The target was a DUF3253 domain-containing protein from Sphingomonadaceae, possibly a single domain of it. The binder was a nanobody, numbered here sequentially along its chain.

Target sequence: MTDAKAAILSLLAQRAPDATICPSEVARTIAADWRAEMPVVHAAIDALVGDGLVRLSWKGRPMATRSGPYRIGHPIDR

Starting nanobody: QVQLQESGGGLVQPGGSLRLSCAASGSSSDNSVMGWYRQAPGKQREPVAISLLRGGTRYAEPVKGRFTISRDNAQNKVYLQMNSLKPEDTAVYYCWLFDISTLEQSWGQGTQVTVSS

Predicted complex (target, then binder):
């Protein structure tokens, strides 16, 4: 079973520095039934935000706590 | 298992410099995102500088122009050169690493940096 935190960090590490990813991309790397994995992905994101390891945004605007739709990026902006 | 050992912290006067080192074992820095984080008393741990997988760097706004992250992949080390230190830089500094080949992350035990006159 692939750890959701590891999947998130791996996807970010392999994308362009300013790229963001969406939570469904993460879920798809973990399981074929990716919709069932979404709660696990959301929980992993909340933990990573709390550790300062990722940053959330939506439509280019930063988001301090997960609320509604979001994208995931590196913890430090350009 | 990836193990990280920080060194180079200490007591320094405002305006001084320090160079932190982090030695990694059980990992290849060629396959890793590496970074420095800090935690001041009563505050949450925050990112300071990140060295990305393919050579880019990112710096938190309060340290831009004063701190430089670098790595030595041959020795599996990452460094943080800290210049023009200020009292607000006082914190425990942690090395962090994520190895994309093993999918493991690791934190060091931290090294204290104290900037005081």
């Amino acid at each position: 079973m692939t750890d959701a935190k590891a999947a998130i960090l791996s996807l970010l590490a392999q994308r362009a520095p300013d790229a963001t990813i969406c939570p469904s991309e993460v879920a798809r790397t973990i399981a074929a039934d990716w919709r069932a994995e979404m709660p696990v992905v959301h929980a992993a994101i909340d933990a990573l935000v709390g550790d300062g390891l990722v940053r959330l945004s939506w439509k280019g605007r930063p988001m301090a706590t997960r609320s509604g739709p979001y994208r995931i990026g590196h913890p430090i902006d350009r | 298992q990836v193990q990280l050992q920080e060194s180079g912290g200490g007591l320094v006067q405002p305006g001084g410099s320090l160079r932190l080192s982090c030695a990694a074992s059980g990992s290849s820095s060629d396959n890793s995102v590496m970074g420095w984080y800090r935690q001041a008393p009563g505050k949450q741990r925050e990112p300071v500088a990140i060295s990305l997988l393919r050579g880019g760097t990112r710096y938190a706004e309060p340290v831009k122009g004063r701190f430089t992250i670098s790595r030595d992949n041959a020795q599996n080390k990452v460094y943080l050169q800290m210049n023009s230190l200020k009292p607000e830089d006082t914190a425990v500094y942690y090395c962090w690493l994520f190895d994309i080949s093993t999918l493991e992350q690791s934190w060091g035990q931290g090294t204290q940096v104290t900037v005081s006159s």

The site combined a helical face of the target (Ala6 to Gln14) with loops bearing Pro17, Leu53 and His74 to Arg78. The nanobody's CDR3 lay mainly against the helix, and its CDR2 against the loops. All structures and binding outcomes were predicted from models, not measured. Mutated residues are always the binder's, and their contact partners the target's.

## Trial 1: R58L + Q105Y

In the binder, Arg58 formed a salt bridge with Asp18 and touched Ile76, but sat near the like-charged Arg78. Gln105 contacted Leu9. With R58L + Q105Y, the binder was predicted to bind more tightly, and this variant became the running best. Leu58 packed against His74, Ile76 and Arg78, while Tyr105 retained Leu9. Relief of charge repulsion may have outweighed the lost salt bridge.

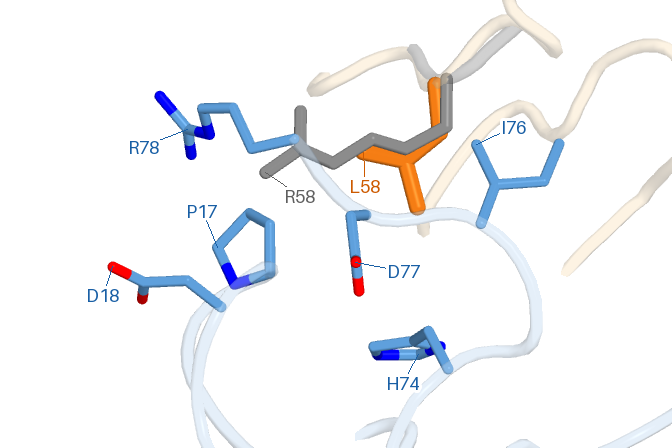
R58L near Asp18, Ile76 and Arg78, with the old side chain gray, the new one orange and target residues blue. Dashes in these pictures mark polar contacts in a single prediction; a bond that most other predictions lack is treated as absent in the text.

## Trial 2: L52S + L58I

Leu52 rested on Pro17, and Leu58 on His74, Ile76 and Arg78. In the model, L52S + L58I left the binder far worse at binding. No reliable pose emerged. Serine offers little nonpolar surface, and isoleucine's earlier branching may have fitted poorly.

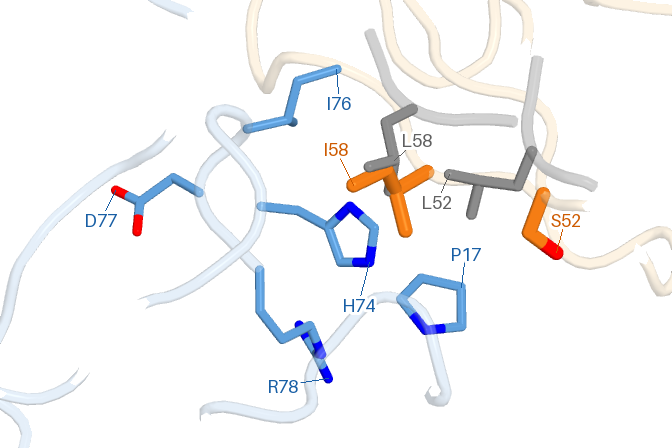
L52S + L58I beside target Pro17, His74 and Ile76.

## Trial 3: W96V + F98D

Trp96 contacted Leu9 and the target's Leu53, while Phe98 covered Ala6, Leu9 and Ser10. According to the prediction, W96V + F98D bound far worse than the running best. The complex could not be modelled confidently, plausibly because Leu9 lost two aromatic partners and faced a charge.

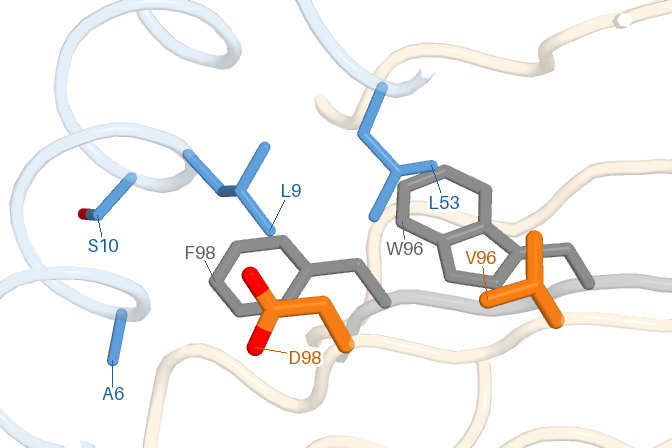
W96V + F98D beside target Ala6, Leu9, Ser10 and Leu53.

## Trial 4: L52D + L103I

Leu52 lay against Pro17, whereas Leu103 only grazed Ala6 and Ser10. Against the running best, the predicted binding of L52D + L103I was judged much worse. Ile103 packed against Ala6, but Asp52 found no stable partner, suggesting that a carboxylate replaced the nonpolar contact poorly.

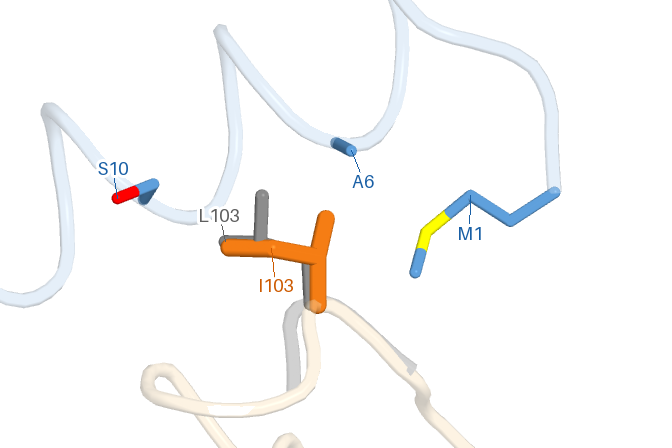
L103I beside target Ala6 and Ser10.

## Trial 5: F98Y + L103K

Phe98 spanned Ala6, Leu9 and Ser10, with Leu103 at the fringe. With F98Y + L103K, the modelled binder held the target more tightly, and both mutations were carried forward. Tyr98 packed against Met1, Leu9 and Ser10 and hydrogen-bonded to Ser10 and the Ala6 backbone. Lys103 touched Ala6. Elsewhere in the binder, Leu58 gained Pro17 and Trp96 lost Leu9. Either the hydrogen bonds or the added packing could have helped.

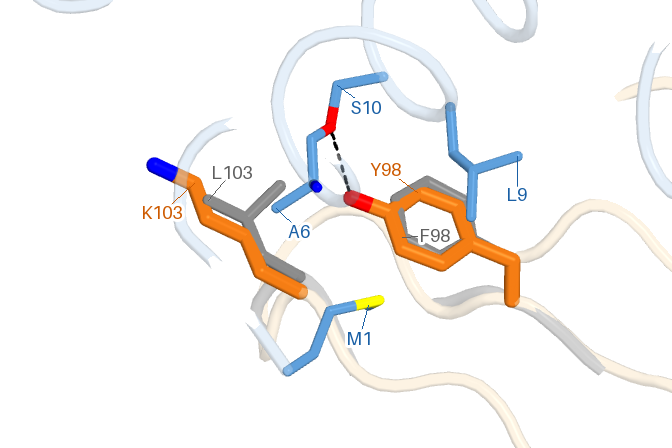
F98Y + L103K beside target Met1, Ala6, Leu9 and Ser10.

## Trial 6: I100Y + Y105F

Ile100 brushed Ser10 and Ala13, and Tyr105 now contacted the target's Met1, Leu9 and Leu53. In the model, I100Y + Y105F made binding much poorer. The binder's placement became uncertain. Added bulk at 100 or the missing hydroxyl at 105 might have been responsible.

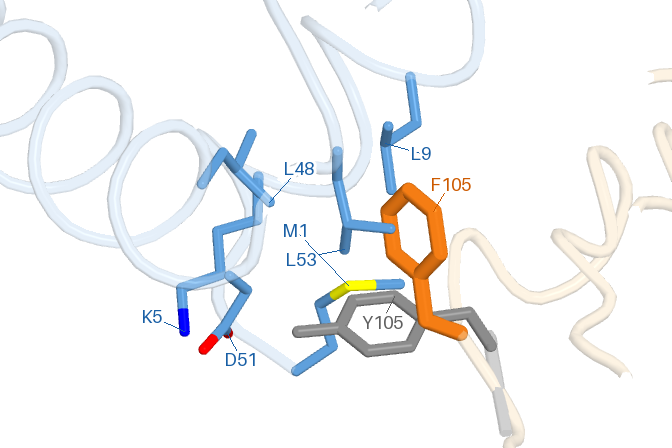
Y105F, overlaid on the earlier pose, near target Met1, Leu9 and Leu53.

## Trial 7: I50T + Y98R

Ile50 sat on Pro75 and Ile76, and Tyr98 packed and hydrogen-bonded along the helix. The I50T + Y98R variant was predicted to bind far worse than the running best. No dependable pose was found, perhaps because both halves of the site traded nonpolar surface for polar groups.

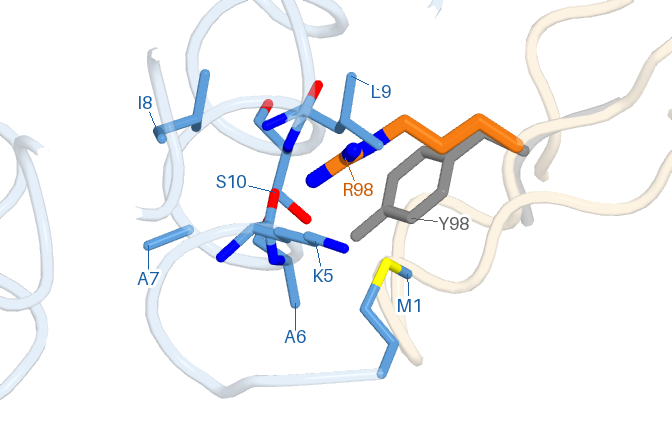
Y98R, overlaid on the earlier pose, near target Ala6, Leu9 and Ser10.

## Trial 8: L52K + Y59F

Leu52 contacted Pro17 and His74 in this comparison, while Tyr59 skimmed Ile76. The computed binding of L52K + Y59F was judged far worse. The nanobody adopted a different pose, with Lys52 salt-bridged to Glu37 and Phe59 grazing Met1. The new charge may have been poorly accommodated beside Pro17.

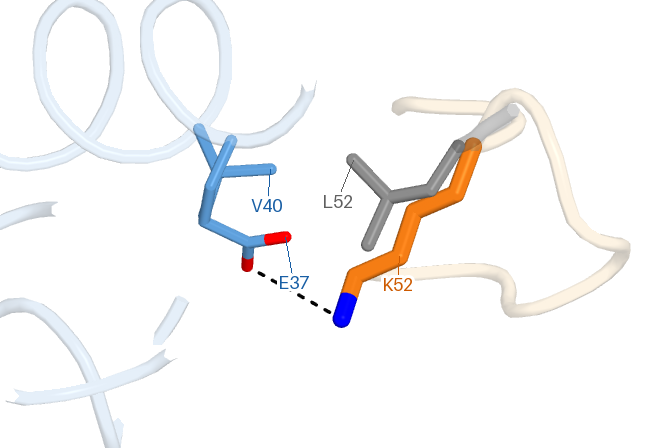
L52K near target Glu37 and Val40, with the old binder overlaid on the new pose.

## Trial 9: L58R + K103D

Leu58 touched Pro17, His74, Ile76 and Arg78, and Lys103 touched Ala6. With L58R + K103D, predicted binding was much weaker. No convincing pose remained. Repulsion from Arg78 may have returned, but the starting design had docked with Arg58, so Asp103 was also suspect.

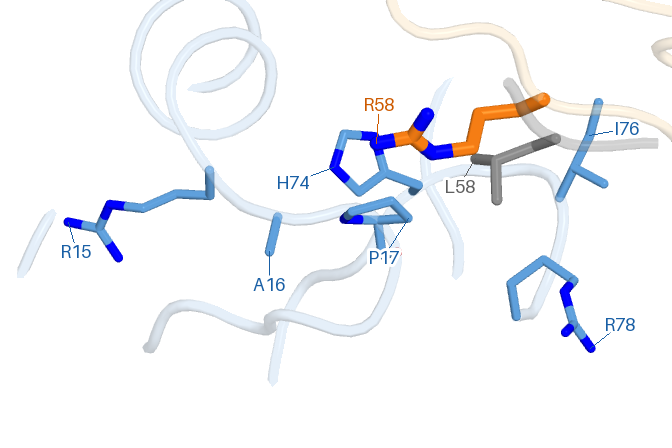
L58R beside target Pro17, His74, Ile76 and Arg78.

## Trial 10: K103R + Y105K

Lys103 met Ala6, while Tyr105 covered the target's Met1, Leu9 and Leu53. In the model, K103R + Y105K left the binder far less able to bind. The pose was unresolved. Placing a charge on that hydrophobic patch seemed a likelier cause than the conservative change at 103.

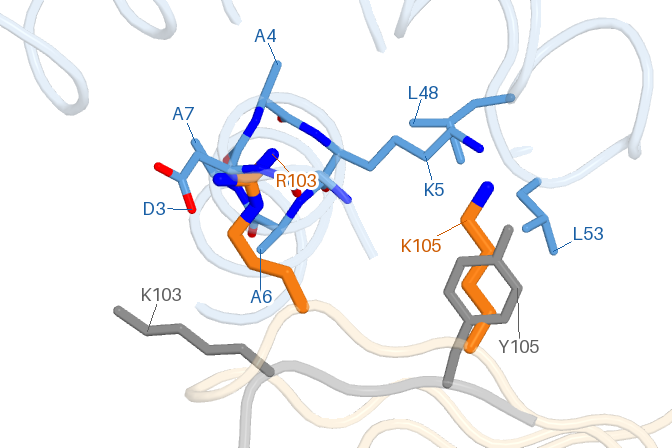
K103R + Y105K, overlaid on the earlier pose, near target Lys5, Ala6 and Leu53.

## Trial 11: Y98F + I100L

Tyr98 hydrogen-bonded to Ser10 and the Ala6 backbone, and Ile100 scarcely reached the helix. According to the prediction, Y98F + I100L bound about as well as the running best, which was retained. Phe98 kept the packing without the hydrogen bonds, and Leu100 reached Gln14. The binder's Lys103 exchanged Ala6 for a hydrogen bond to Ser10, and Leu58 lost Pro17. The hydroxyl therefore seemed dispensable, although the new contacts may have compensated.

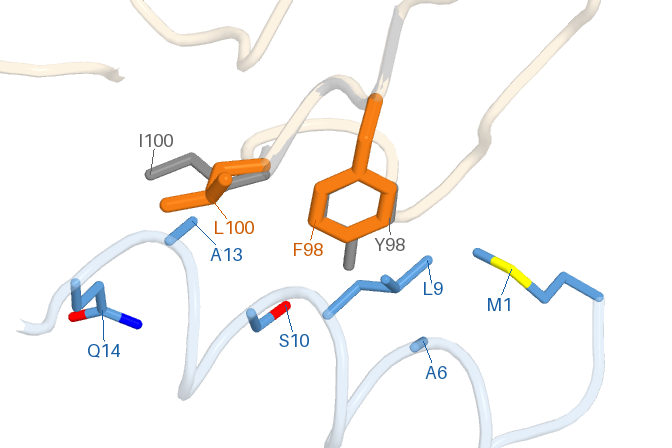
Y98F + I100L beside target Leu9, Ser10 and Gln14.

## Trial 12: V33R + T57S

Val33 packed against Ala13, while Thr57 lightly touched Arg78. The modelled binding of V33R + T57S was judged much worse. Arg33 kept Ala13 and hydrogen-bonded to His74, and Ser57 made no lasting contact. The binder's Ile100 gained Ala13, but its Tyr37 lost target Leu53 and its Leu58 lost Pro17. The long arginine may have disturbed neighbouring packing.

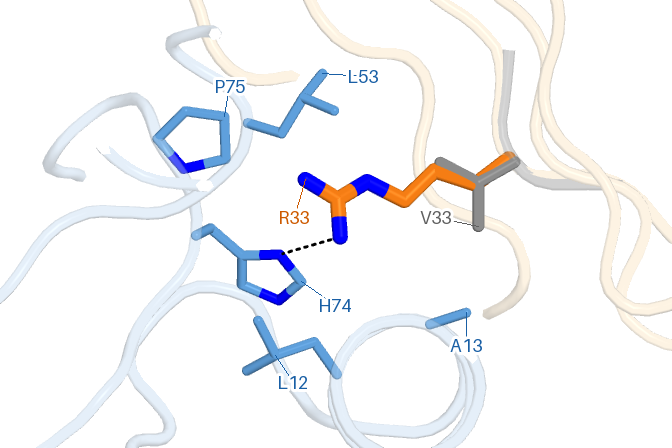
V33R beside target Ala13 and His74.

## Trial 13: Y98R + Y105F

Tyr98 and Tyr105 both lay against Met1 and Leu9. With Y98R + Y105F, the binder was expected to bind far less tightly. It could not be placed reliably. Each mutation had already accompanied a lost pose, so their effects remained inseparable.

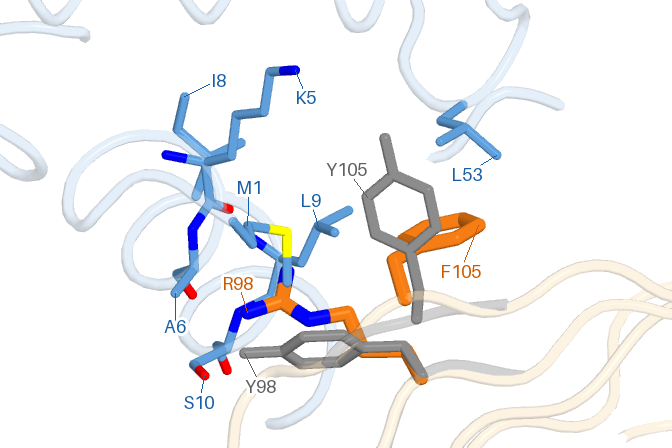
Y98R + Y105F, overlaid on the earlier pose, near target Met1, Leu9 and Ser10.

## Trial 14: G56D + Y59W

Gly56 had no consistent contact, and Tyr59 only brushed Ile76. In the model, G56D + Y59W left the binder better at binding, giving a new running best. Asp56 packed against Pro17 and salt-bridged to Arg78, while Trp59 made a backbone-to-backbone hydrogen bond with Asp77. The binder's Leu58 exchanged Pro17 for Asp77, and its Lys64 hydrogen-bonded to the Arg78 backbone. Complementary charge and backbone pairing probably secured the target's tail, though neither mutation was tested alone.

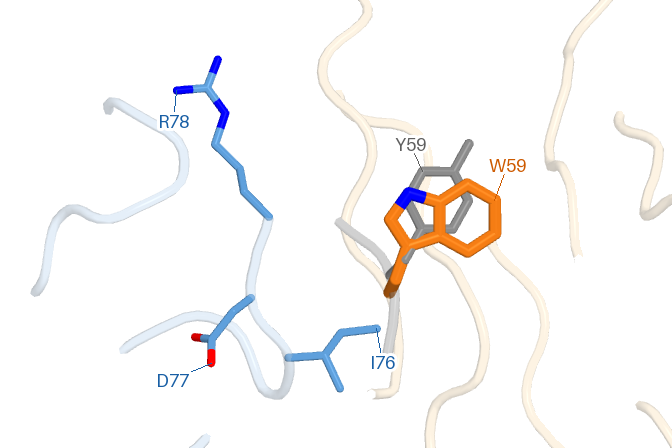
Y59W beside target Ile76, Asp77 and Arg78.

## Trial 15: I50W + E104I

Ile50 contacted Pro75 and Ile76, and Glu104 grazed Met1. According to the prediction, I50W + E104I bound much worse than the running best. Trp50 additionally reached the target's Leu53 and His74, other binder residues gained packing, and Ile104 had no steady partner. These contacts did not explain the decline.

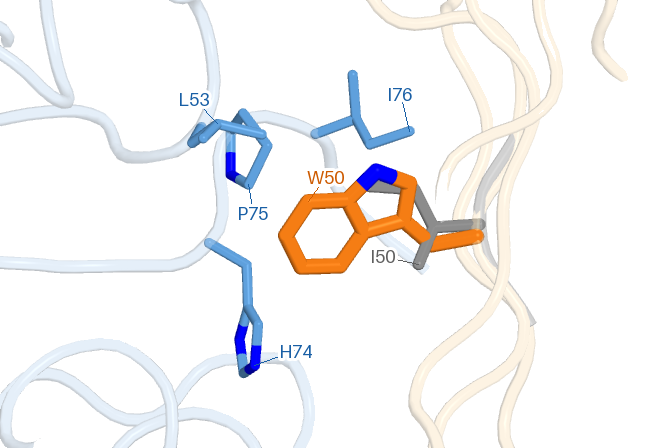
I50W beside target Leu53, His74, Pro75 and Ile76.

## Trial 16: Y98L + Y105F

Tyr98 hydrogen-bonded to the helix and shared Met1 and Leu9 with Tyr105. The predicted binding of Y98L + Y105F was judged far worse. No trustworthy pose emerged although both replacements were hydrophobic, suggesting that the ring at 98 or the hydroxyl at 105 mattered.

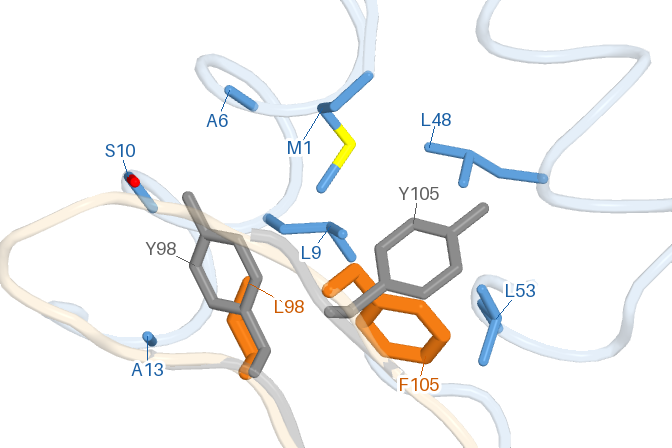
Y98L + Y105F, overlaid on the earlier pose, near target Met1, Leu9 and Leu53.

## Trial 17: L52P + T57I

Leu52 rested on Pro17, with Thr57 just reaching Arg78. With L52P + T57I, modelled binding was much weaker. Neither new residue held a contact, and the binder's Asp56 lost both Pro17 and its Arg78 salt bridge. Proline may have distorted CDR2.

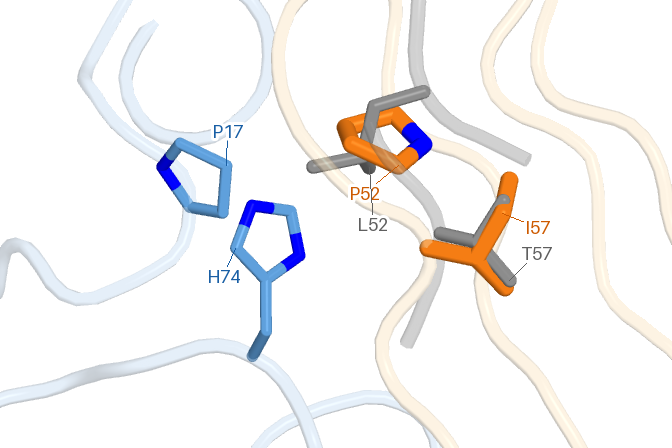
L52P + T57I near target Pro17 and His74.

## Trial 18: V33T + E104K

Val33 lay on Ala13, and Glu104 brushed Met1. In the model, V33T + E104K left binding far poorer. The pose shifted, with Thr33 hydrogen-bonding to the Asp51 backbone and Lys104 lacking a stable partner. The binder's own Leu53 lost Ala13, and both Tyr98 and Tyr105 lost Met1. The added polarity or the charge reversal may have displaced the nanobody.

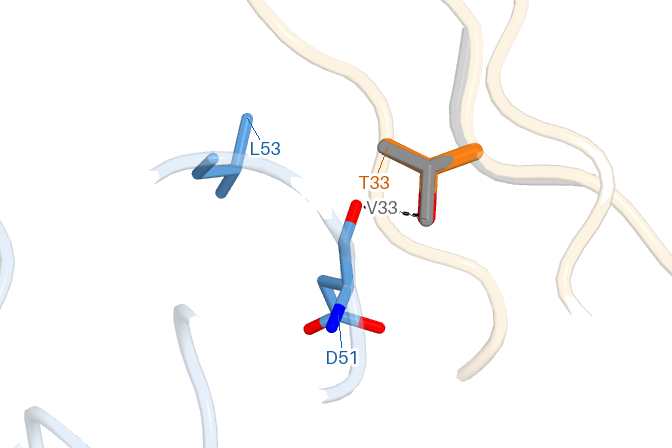
V33T near target Asp51 and Leu53, with the old binder overlaid on the new pose.

## The resulting design

The overall best came from trial 14 and carried G56D + R58L + Y59W + F98Y + L103K + Q105Y. It was predicted to bind far better than the starting nanobody, with a confidently modelled interface.

Final sequence: QVQLQESGGGLVQPGGSLRLSCAASGSSSDNSVMGWYRQAPGKQREPVAISLLRGDTLWAEPVKGRFTISRDNAQNKVYLQMNSLKPEDTAVYYCWLYDISTKEYSWGQGTQVTVSS

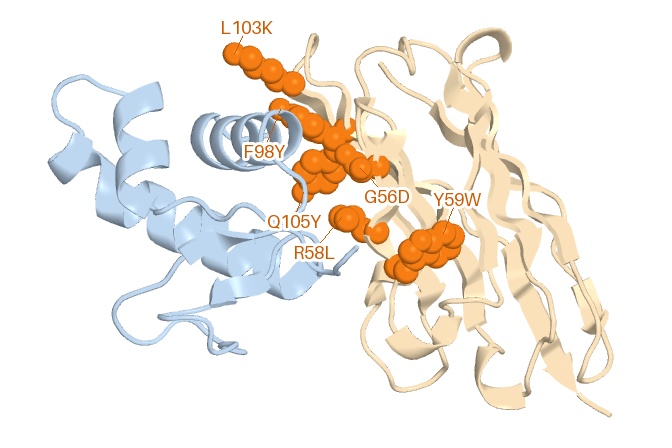
The final complex, with the target pale blue, the binder pale orange and side chains differing from the start as orange spheres.

Because mutations came in pairs, preferences at single positions remained inferences. Over the target's Met1, Leu9 and Leu53, the predictions favored aromatic binder residues: Trp96, tyrosine or phenylalanine at 98, and Tyr105, supported by framework Tyr37 and Trp107. They favored aliphatic side chains at Val33 against Ala13, Ile50 against Pro75 and Ile76, Leu52 against Pro17, and Leu58 along the tail. At the edges, they favored Lys103 beside Ala6, an acidic residue at 56 facing Arg78, and backbone pairing between Trp59 and Asp77. They disfavored variants carrying charges at 33, 52, 98 or 105, arginine at 58 or phenylalanine at 105, as well as every tested replacement of Ile50 or Leu52.